User: The target is a GNAT family acetyltransferase from Ruminococcus flavefaciens.

Target sequence: MKNTAMFKALFSRKDKPIEFEVVIEQEDYYLSIKAINNGKRLAFITCVIEDDNRIMIGDIRHAQSKYFNHSIGSAMMKKLIEYAENNDYRELYGNLSVVDSDHKNRLHHFYNKFGFEIIEYPETKDLYYGEIRRKI

Starting minibinder sequence: QEEEEEEIKRKFLLQIEEFIRQTDDEEAEEILFKAYARLRHKDFDILKDFLEKLQNSDIEDVVEIIEDIIKLASQ

The two are predicted to dock like this:
Amino acid sequence: MKNTAMFKALFSRKDKPIEFEVVIEQEDYYLSIKAINNGKRLAFITCVIEDDNRIMIGDIRHAQSKYFNHSIGSAMMKKLIEYAENNDYRELYGNLSVVDSDHKNRLHHFYNKFGFEIIEYPETKDLYYGEIRRKI
Amino acid sequence: QEEEEEEIKRKFLLQIEEFIRQTDDEEAEEILFKAYARLRHKDFDILKDFLEKLQNSDIEDVVEIIEDIIKLASQ
Repeated sequence: MKNTAMFKALFSRKDKPIEFEVVIEQEDYYLSIKAINNGKRLAFITCVIEDDNRIMIGDIRHAQSKYFNHSIGSAMMKKLIEYAENNDYRELYGNLSVVDSDHKNRLHHFYNKFGFEIIEYPETKDLYYGEIRRKI
Repeated sequence: QEEEEEEIKRKFLLQIEEFIRQTDDEEAEEILFKAYARLRHKDFDILKDFLEKLQNSDIEDVVEIIEDIIKLASQ
């Protein structure tokens, strides 16, 4: 086991790219998209498969802030969209929670980049300030 | 009755979402989200008995409660 190579892959900016692979797993209604390096989960998207052939995006997280700005989120989202296309799902959707308000602009830019429509509510409902939708 | 049942289910699911956001433990997070995903498809009847218990629990106890619910729901 050599920790030096793993540290190089995990750290730095300007900045060696972080190596990872994207793995999709499905268990019943649970769908998980994970970015993995040497058995460690660096980031993930968790989803619920709905009965009407939609996929609800429940959460997108990086395990640590140092994994931001390495295109990990983009790689996972591309894989999710690809999965949805290949399996004939009709739409991706999700809720926007006030708990993510401190990075709202970055999150909205990310979703816009991938073709999601963002709908903000005039008033918060159940801690949600809006929703996202993307037809497949 | 139907409106009350849907409201209780909604509150139950929101409470699970809150615990998912609170946990730093990857294993607990996966258990909770897998349960959340399955419970979105379940009838209300089994959830009502557990809502109050869930609302009064610490994060450490929530995983056991959820596993019990899933076990009962699988009968």

Model: All structures and outcomes here come from prediction, not from measurement.

User: The first step changes the binder's arginine 40, in helix 2, to glutamine. What happens?

Model: Computed binding goes down, so the starting sequence remains the working design. Arg40 rests against the target's Val48 and Met56, forms a salt bridge with Glu50 and hydrogen-bonds to Tyr93. Glutamine is shorter and uncharged, but this variant cannot be placed reliably on the target, leaving the cause uncertain.

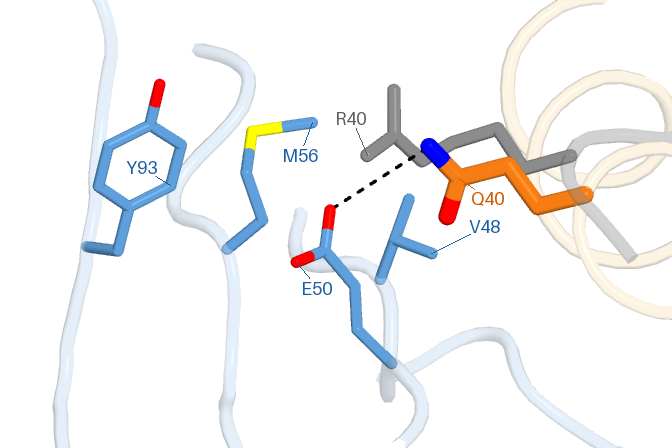
Arginine 40 to glutamine, with the old side chain gray, the new one orange, and target Val48, Glu50, Met56 and Tyr93 blue. The close-ups each come from a single predicted structure, whose polar contacts are dashed; the text goes by what most predictions agree on, which may be fewer bonds.

User: What about lysine 34 to glutamate, in the same helix?

Model: The swap is predicted to weaken binding and is dropped. Lys34 lies against the target's Tyr30 and pairs with its Glu27. The variant's position is uncertain, but a negative charge here would plausibly turn that attraction into repulsion.

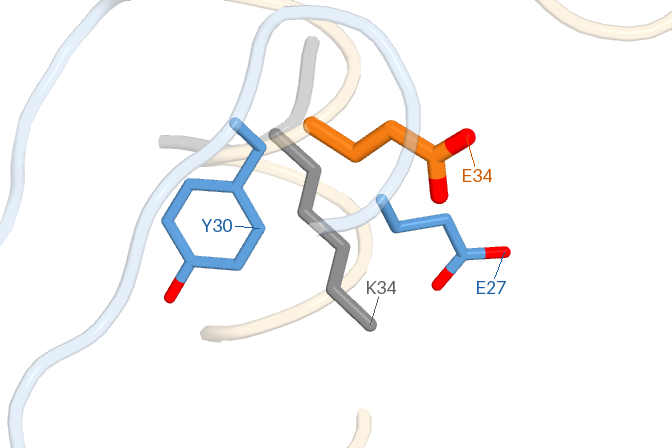
Lysine 34 to glutamate, with target Glu27 and Tyr30.

User: And glutamine 15 to lysine with glutamate 26 to aspartate?

Model: The pair is predicted to be harmless but no improvement, so it is not kept. Position 15, in helix 1, has no lasting target contact either way. In helix 2, the shorter Asp26 preserves the salt bridge to the target's Arg41, while binder Glu29 loses its bridge to Arg61.

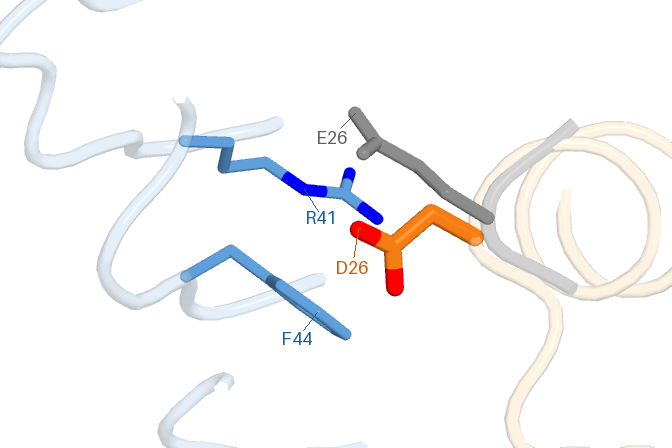
Glutamate 26 to aspartate, with target Arg41 and Phe44.

User: How do glutamate 17 to aspartate and glutamine 22 to methionine fare, both in helix 1?

Model: Computed binding goes up, and both enter the working design. Asp17 retains the hydrogen bond to the target's Tyr128. Met22 reaches the target's Val99, a suitable nonpolar partner, where glutamine had no stable contact. Binder Arg21 also gains contacts with the target's Gly58, Arg61 and Ser97. Helix 1 may sit more snugly, though neither swap can be credited alone.

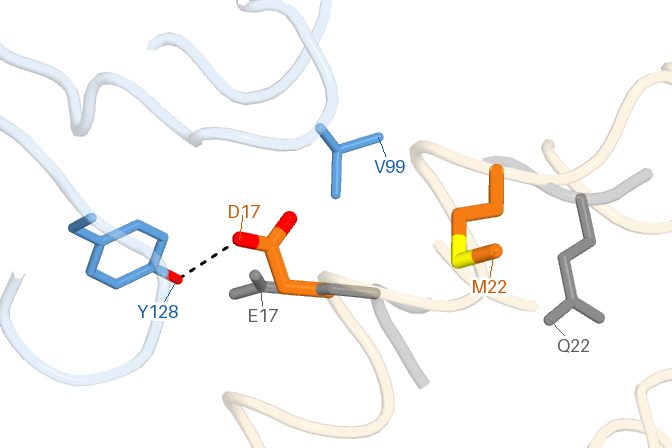
Glutamate 17 to aspartate and glutamine 22 to methionine, with target Val99 and Tyr128.

User: Next is tyrosine 36 to glutamine, in helix 2.

Model: This is strongly disfavored by the calculation and is rejected. The Tyr36 ring covers the target's Val48 and Met56, nonpolar side chains on its strands. No dependable placement emerges with glutamine, which is probably too small and polar to replace that cover.

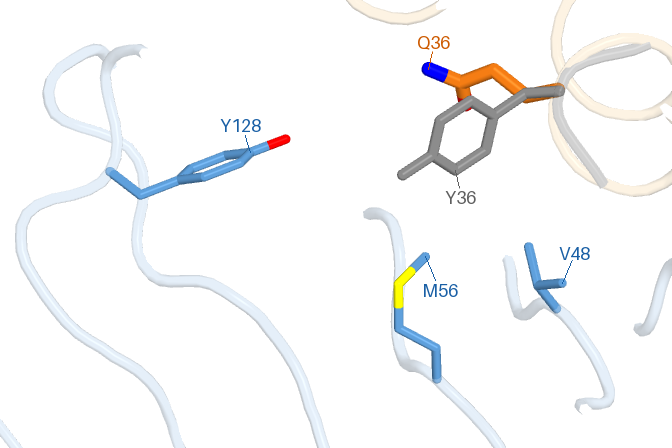
Tyrosine 36 to glutamine, with target Val48, Met56 and Tyr128.

User: What does arginine 40 to alanine do?

Model: Computed binding is about unchanged, and Arg40 stays. Alanine gives up the contacts with the target's Val48, Glu50, Met56 and Tyr93, while binder Leu13 settles against Met56. Arginine's salt bridge therefore seems dispensable, and losing it cannot by itself explain the glutamine result.

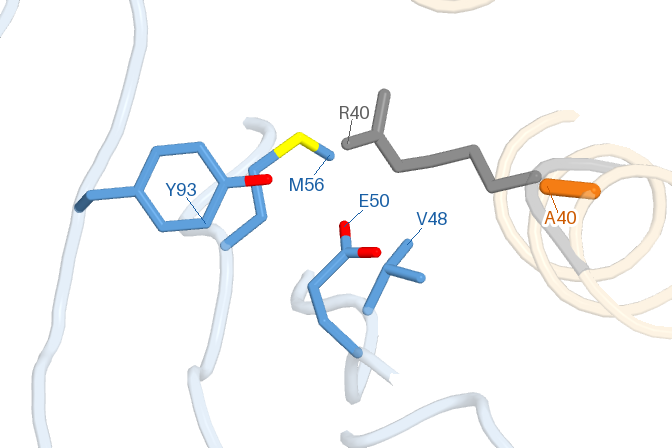
Arginine 40 to alanine, with target Val48, Glu50, Met56 and Tyr93.

User: How about leucine 14 to lysine, in helix 1, with glutamate 26 to lysine?

Model: Together they are expected to hurt, so neither is kept. Leu14 rests on the target's Asp126 and Tyr128, whereas Lys14 only grazes Asp126. Lys26 loses the salt bridge to the target's Arg41 and lies near its positive Arg61. Repulsion there is a plausible cause, but the swaps are not separated.

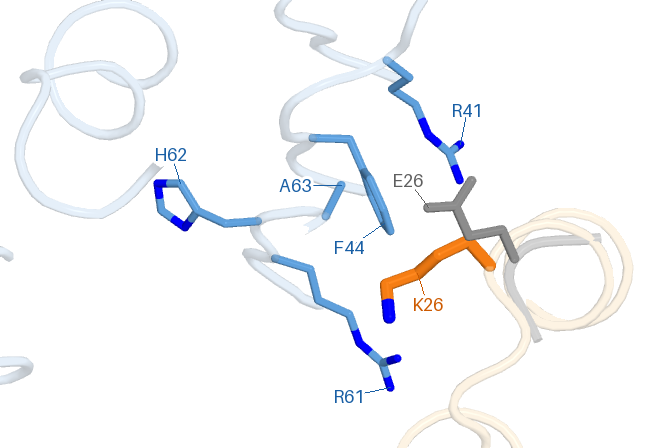
Glutamate 26 to lysine, with target Arg41, Phe44 and Arg61.

User: And lysine 34 to isoleucine with alanine 37 to leucine?

Model: Computed binding goes down sharply, and the pair is discarded. Ala37, in helix 2, fits against the target's Tyr29, Tyr30 and Val48, where leucine may be too bulky. Isoleucine cannot reproduce Lys34's salt bridge to the target's Glu27. With no trustworthy model of the complex, both explanations are tentative.

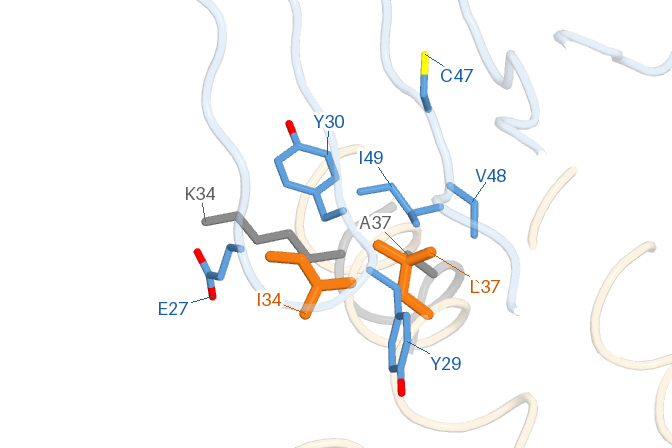
Lysine 34 to isoleucine and alanine 37 to leucine, overlaid on the earlier design's pose, with target Glu27, Tyr29, Tyr30 and Val48.

User: What comes of phenylalanine 33 to arginine with lysine 34 to glycine?

Model: They are predicted to be harmful and are left out. Phe33, in helix 2, nestles among the target's Tyr30, Thr46, Cys47, Val48 and Gly58. Arginine keeps Tyr30 and Thr46 and pairs with Asp59, but leaves the rest and approaches the positive Arg61. Gly34 loses the bridge to the target's Glu27 and may loosen the helix. The new charge pair apparently cannot cover these losses.

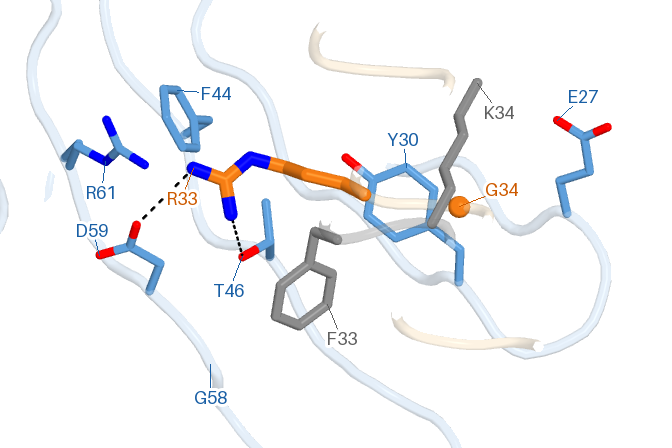
Phenylalanine 33 to arginine and lysine 34 to glycine, with target Glu27, Tyr30, Thr46, Asp59 and Arg61.

User: Now take glutamate 29 to lysine and lysine 34 to tyrosine, both in helix 2.

Model: The calculation disfavors this step, so the working design stands. Glu29 touches the target's Phe44 and sits near its negative Asp59. Lysine pairs with Asp59 but then neighbors Arg61, exchanging one repulsion for another. Tyr34 still touches the target's Tyr30 but offers Glu27 a hydrogen bond in place of a salt bridge. Either change could be responsible.

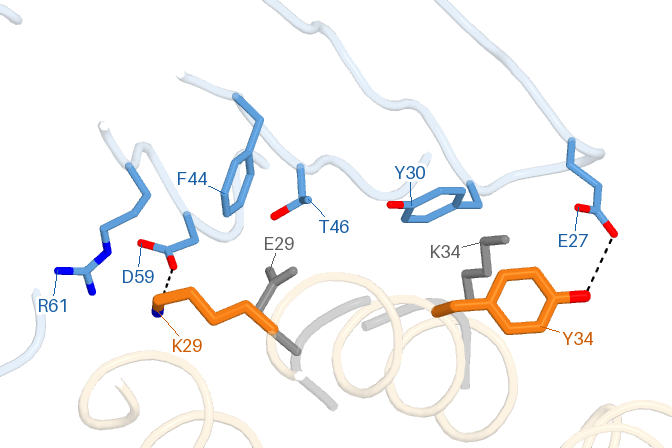
Glutamate 29 to lysine and lysine 34 to tyrosine, with target Glu27, Tyr30, Asp59 and Arg61.

User: What if leucine 14 to phenylalanine accompanies glutamate 29 to lysine?

Model: That is predicted to weaken binding greatly, and both are dropped. The binder has no reliable placement, so new contacts cannot be read. A rigid ring may fit poorly against the target's Asp126 and Tyr128, and Lys29 recurs from the previous step, but neither is isolated.

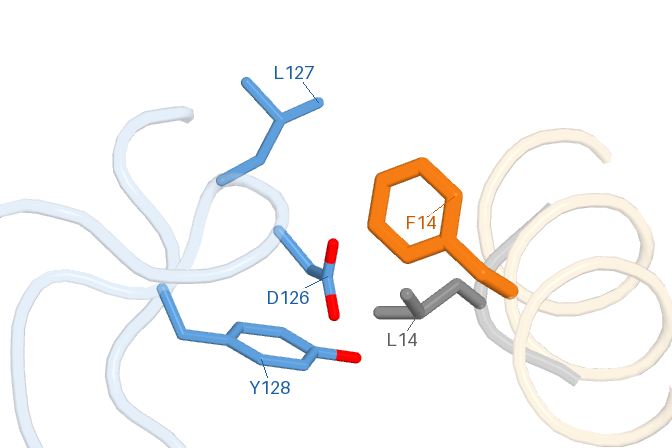
Leucine 14 to phenylalanine, with target Asp126, Leu127 and Tyr128.

User: And arginine 21 to serine, in helix 1?

Model: Computed binding goes down, so Arg21 stays. It hydrogen-bonds to the target's backbone at Gly58 and Asn95, lies along Ser97 and Val99, and pairs with Asp100. Serine holds none of these, and binder Leu14 loses its contacts too. A long, positive side chain seems to anchor this helix.

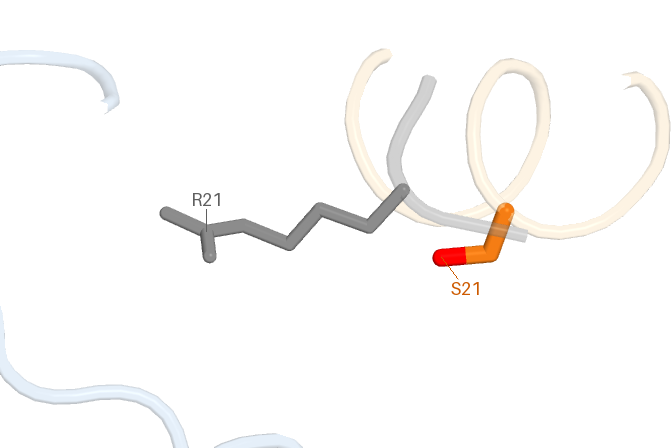
Arginine 21 to serine, with the old binder overlaid on the new pose and no target residue near enough to draw.

User: What about glutamate 26 to aspartate by itself?

Model: This swap is predicted to strengthen binding and joins the working design. Asp26 shifts its salt bridge from the target's Arg41 to Arg61, touches Phe44 and hydrogen-bonds to Arg41 through the backbone. Binder Glu30 takes over the Arg41 bridge, so both arginines have acidic partners. The swap's earlier neutral result came alongside Lys15 and without Asp17 or Met22, so context appears to matter.

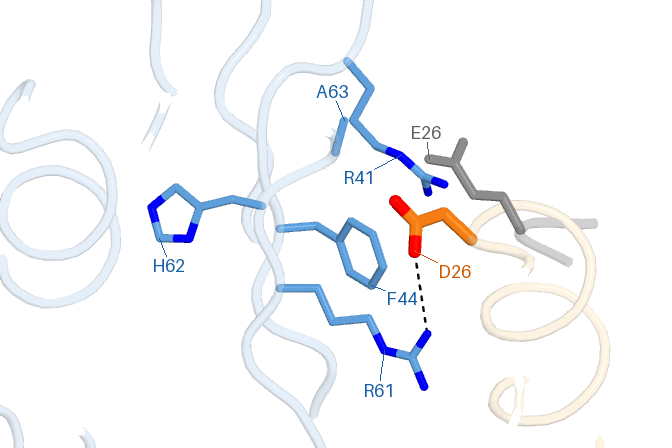
Glutamate 26 to aspartate, with target Arg41, Phe44 and Arg61.

User: How does leucine 14 to lysine fare with phenylalanine 33 to tyrosine?

Model: The pair is favored by the calculation and carried forward. Lys14 lies along the target's Asp126, Leu127 and Tyr128 and adds a salt bridge to Asp126, which binder Arg10 releases. Tyr33 keeps most of the ring contacts, and its hydroxyl likely supplies the new hydrogen bond to the target's Gly58 backbone. The credit cannot be divided, but Lys26 now looks the likelier cause of the earlier loss involving Lys14.

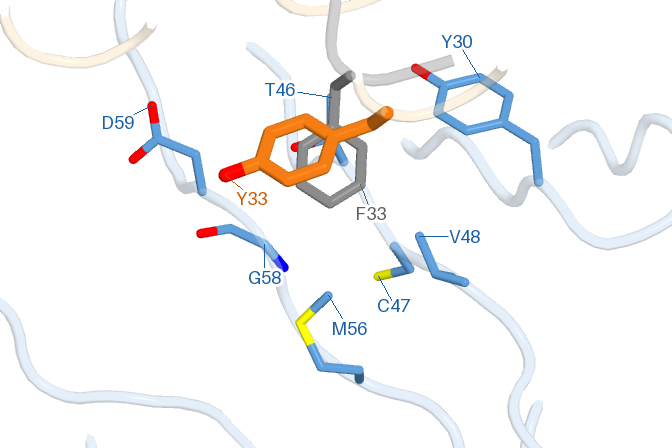
Phenylalanine 33 to tyrosine, with target Tyr30, Thr46, Val48 and Gly58.

User: Next comes glutamate 29 to leucine.

Model: It is expected to hurt and is not adopted. In the working design, Glu29 hydrogen-bonds to the target's Thr46 and pairs with Arg61. Leucine touches Phe44, Asp59 and Arg61 but can form neither bond. Those polar links seem to outweigh glutamate's repulsion from Asp59.

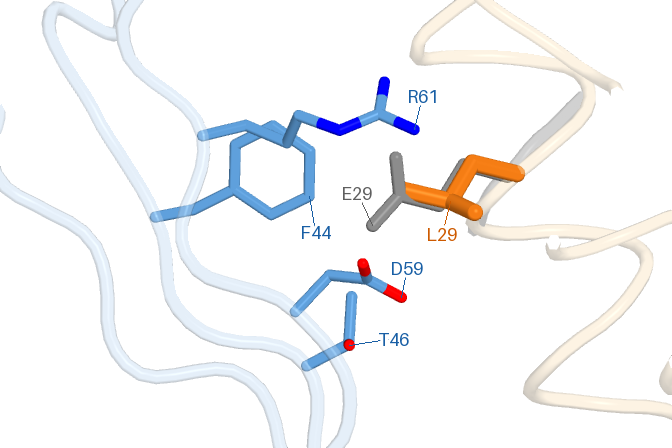
Glutamate 29 to leucine, with target Phe44, Thr46, Asp59 and Arg61.

User: What about arginine 21 to lysine with histidine 41 to arginine, in helix 2?

Model: Computed binding goes down steeply, and neither is kept. Lys21 retains only the target's Val99, losing the links to Gly58, Asp59 and Asp100. Binder Arg41 preserves histidine's contact with the target's Tyr29 and its hydrogen bond to the Ile49 backbone, but moves from Glu50 to Asp51. Binder Lys9 loses its bridge to Asp51. This step cannot assign the blame.

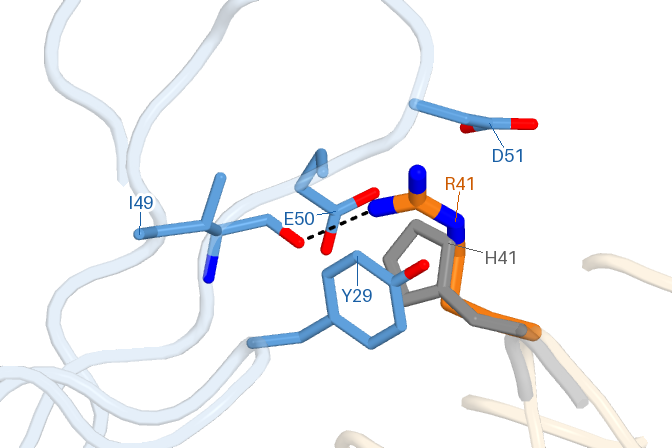
Histidine 41 to arginine, with target Tyr29, Ile49, Glu50 and Asp51.

User: And glutamate 18 to glycine, in helix 1, with arginine 21 to lysine?

Model: These are expected to help, and both enter the working design. Position 18 only brushes the target's Leu127 either way. Lys21 now keeps the links to the target's Gly58, Asp59 and Val99 and adds Ser97, though Asp100 is lost. Binder Thr23 gains a backbone hydrogen bond to the target's Arg61. Lysine can evidently serve here, but the contacts do not clearly explain the gain.

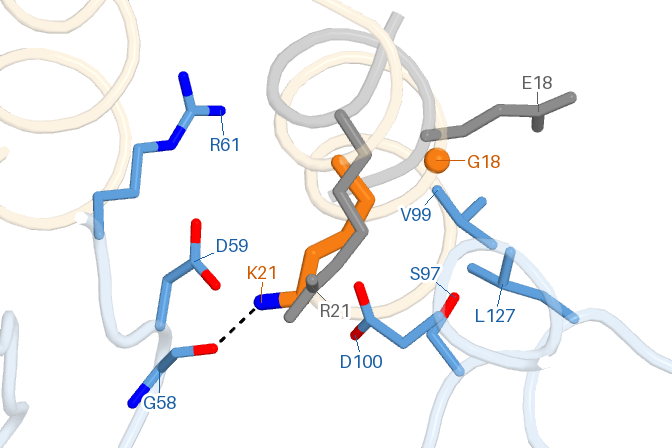
Glutamate 18 to glycine and arginine 21 to lysine, with target Gly58, Asp59, Ser97, Val99 and Leu127.

User: What of aspartate 24 to lysine, in the loop between the helices, with histidine 41 to arginine?

Model: They are predicted to be very harmful and are rejected. Position 24 hardly reaches the target's Arg61 before or after. Binder Arg41 again trades the target's Glu50 for Asp51, and in helix 1, Asp17 and Lys21 lose some packing. Arginine at 41 appears in both steep losses since Tyr33 arrived, making it the likely culprit, though it is never tested alone.

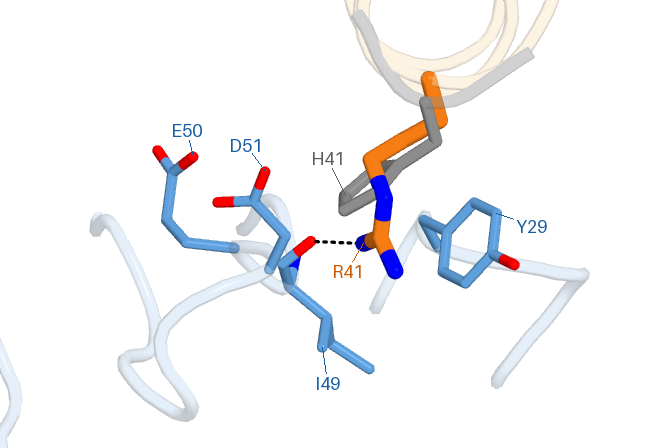
Histidine 41 to arginine, with target Tyr29, Ile49, Glu50 and Asp51.

User: Which design comes out best?

Model: The working design, carrying Lys14, Asp17, Gly18, Lys21, Met22, Asp26 and Tyr33. Its interface is modelled with confidence, and its computed binding is far above the start's.

Final sequence: QEEEEEEIKRKFLKQIDGFIKMTDDDEAEEILYKAYARLRHKDFDILKDFLEKLQNSDIEDVVEIIEDIIKLASQ

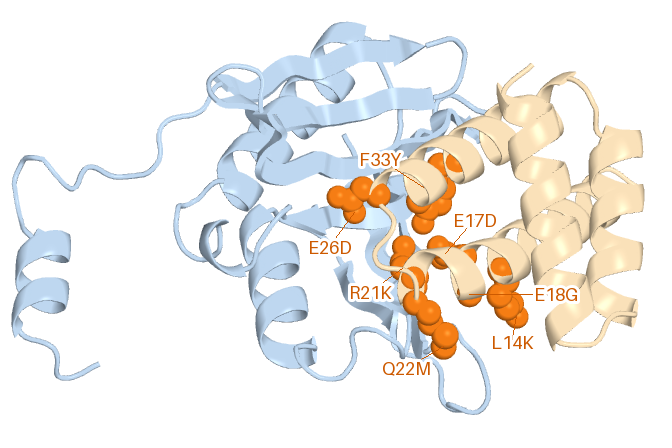
The final complex, with the target pale blue, the binder pale orange, and side chains that differ from the start as orange spheres.

User: What does this target want from a binder?

Model: The predictions favor aromatic rings at binder positions 33 and 36, covering the target's strands around Val48, with Tyr33 also bonding to the Gly58 backbone. Beside them, they favor keeping the small Ala37 and His41 against the target's Tyr29.

Charges should match their surroundings. The favored design sets acidic Asp26, Glu29 and Glu30 against the target's Arg41 and Arg61, and Lys34 against its Glu27. In helix 1, it has a long, positive side chain at 21 near the target's Asp59, Lys14 beside Asp126, and Asp17 bonding to Tyr128. Position 40 tolerates alanine despite arginine's many contacts.

The predictions argue against glutamine at 36 or 40, serine at 21, leucine at 29 and glutamate at 34. On the weaker evidence of paired swaps, they also disfavor phenylalanine at 14, leucine at 37, lysine at 26 or 29, and arginine at 33 or 41.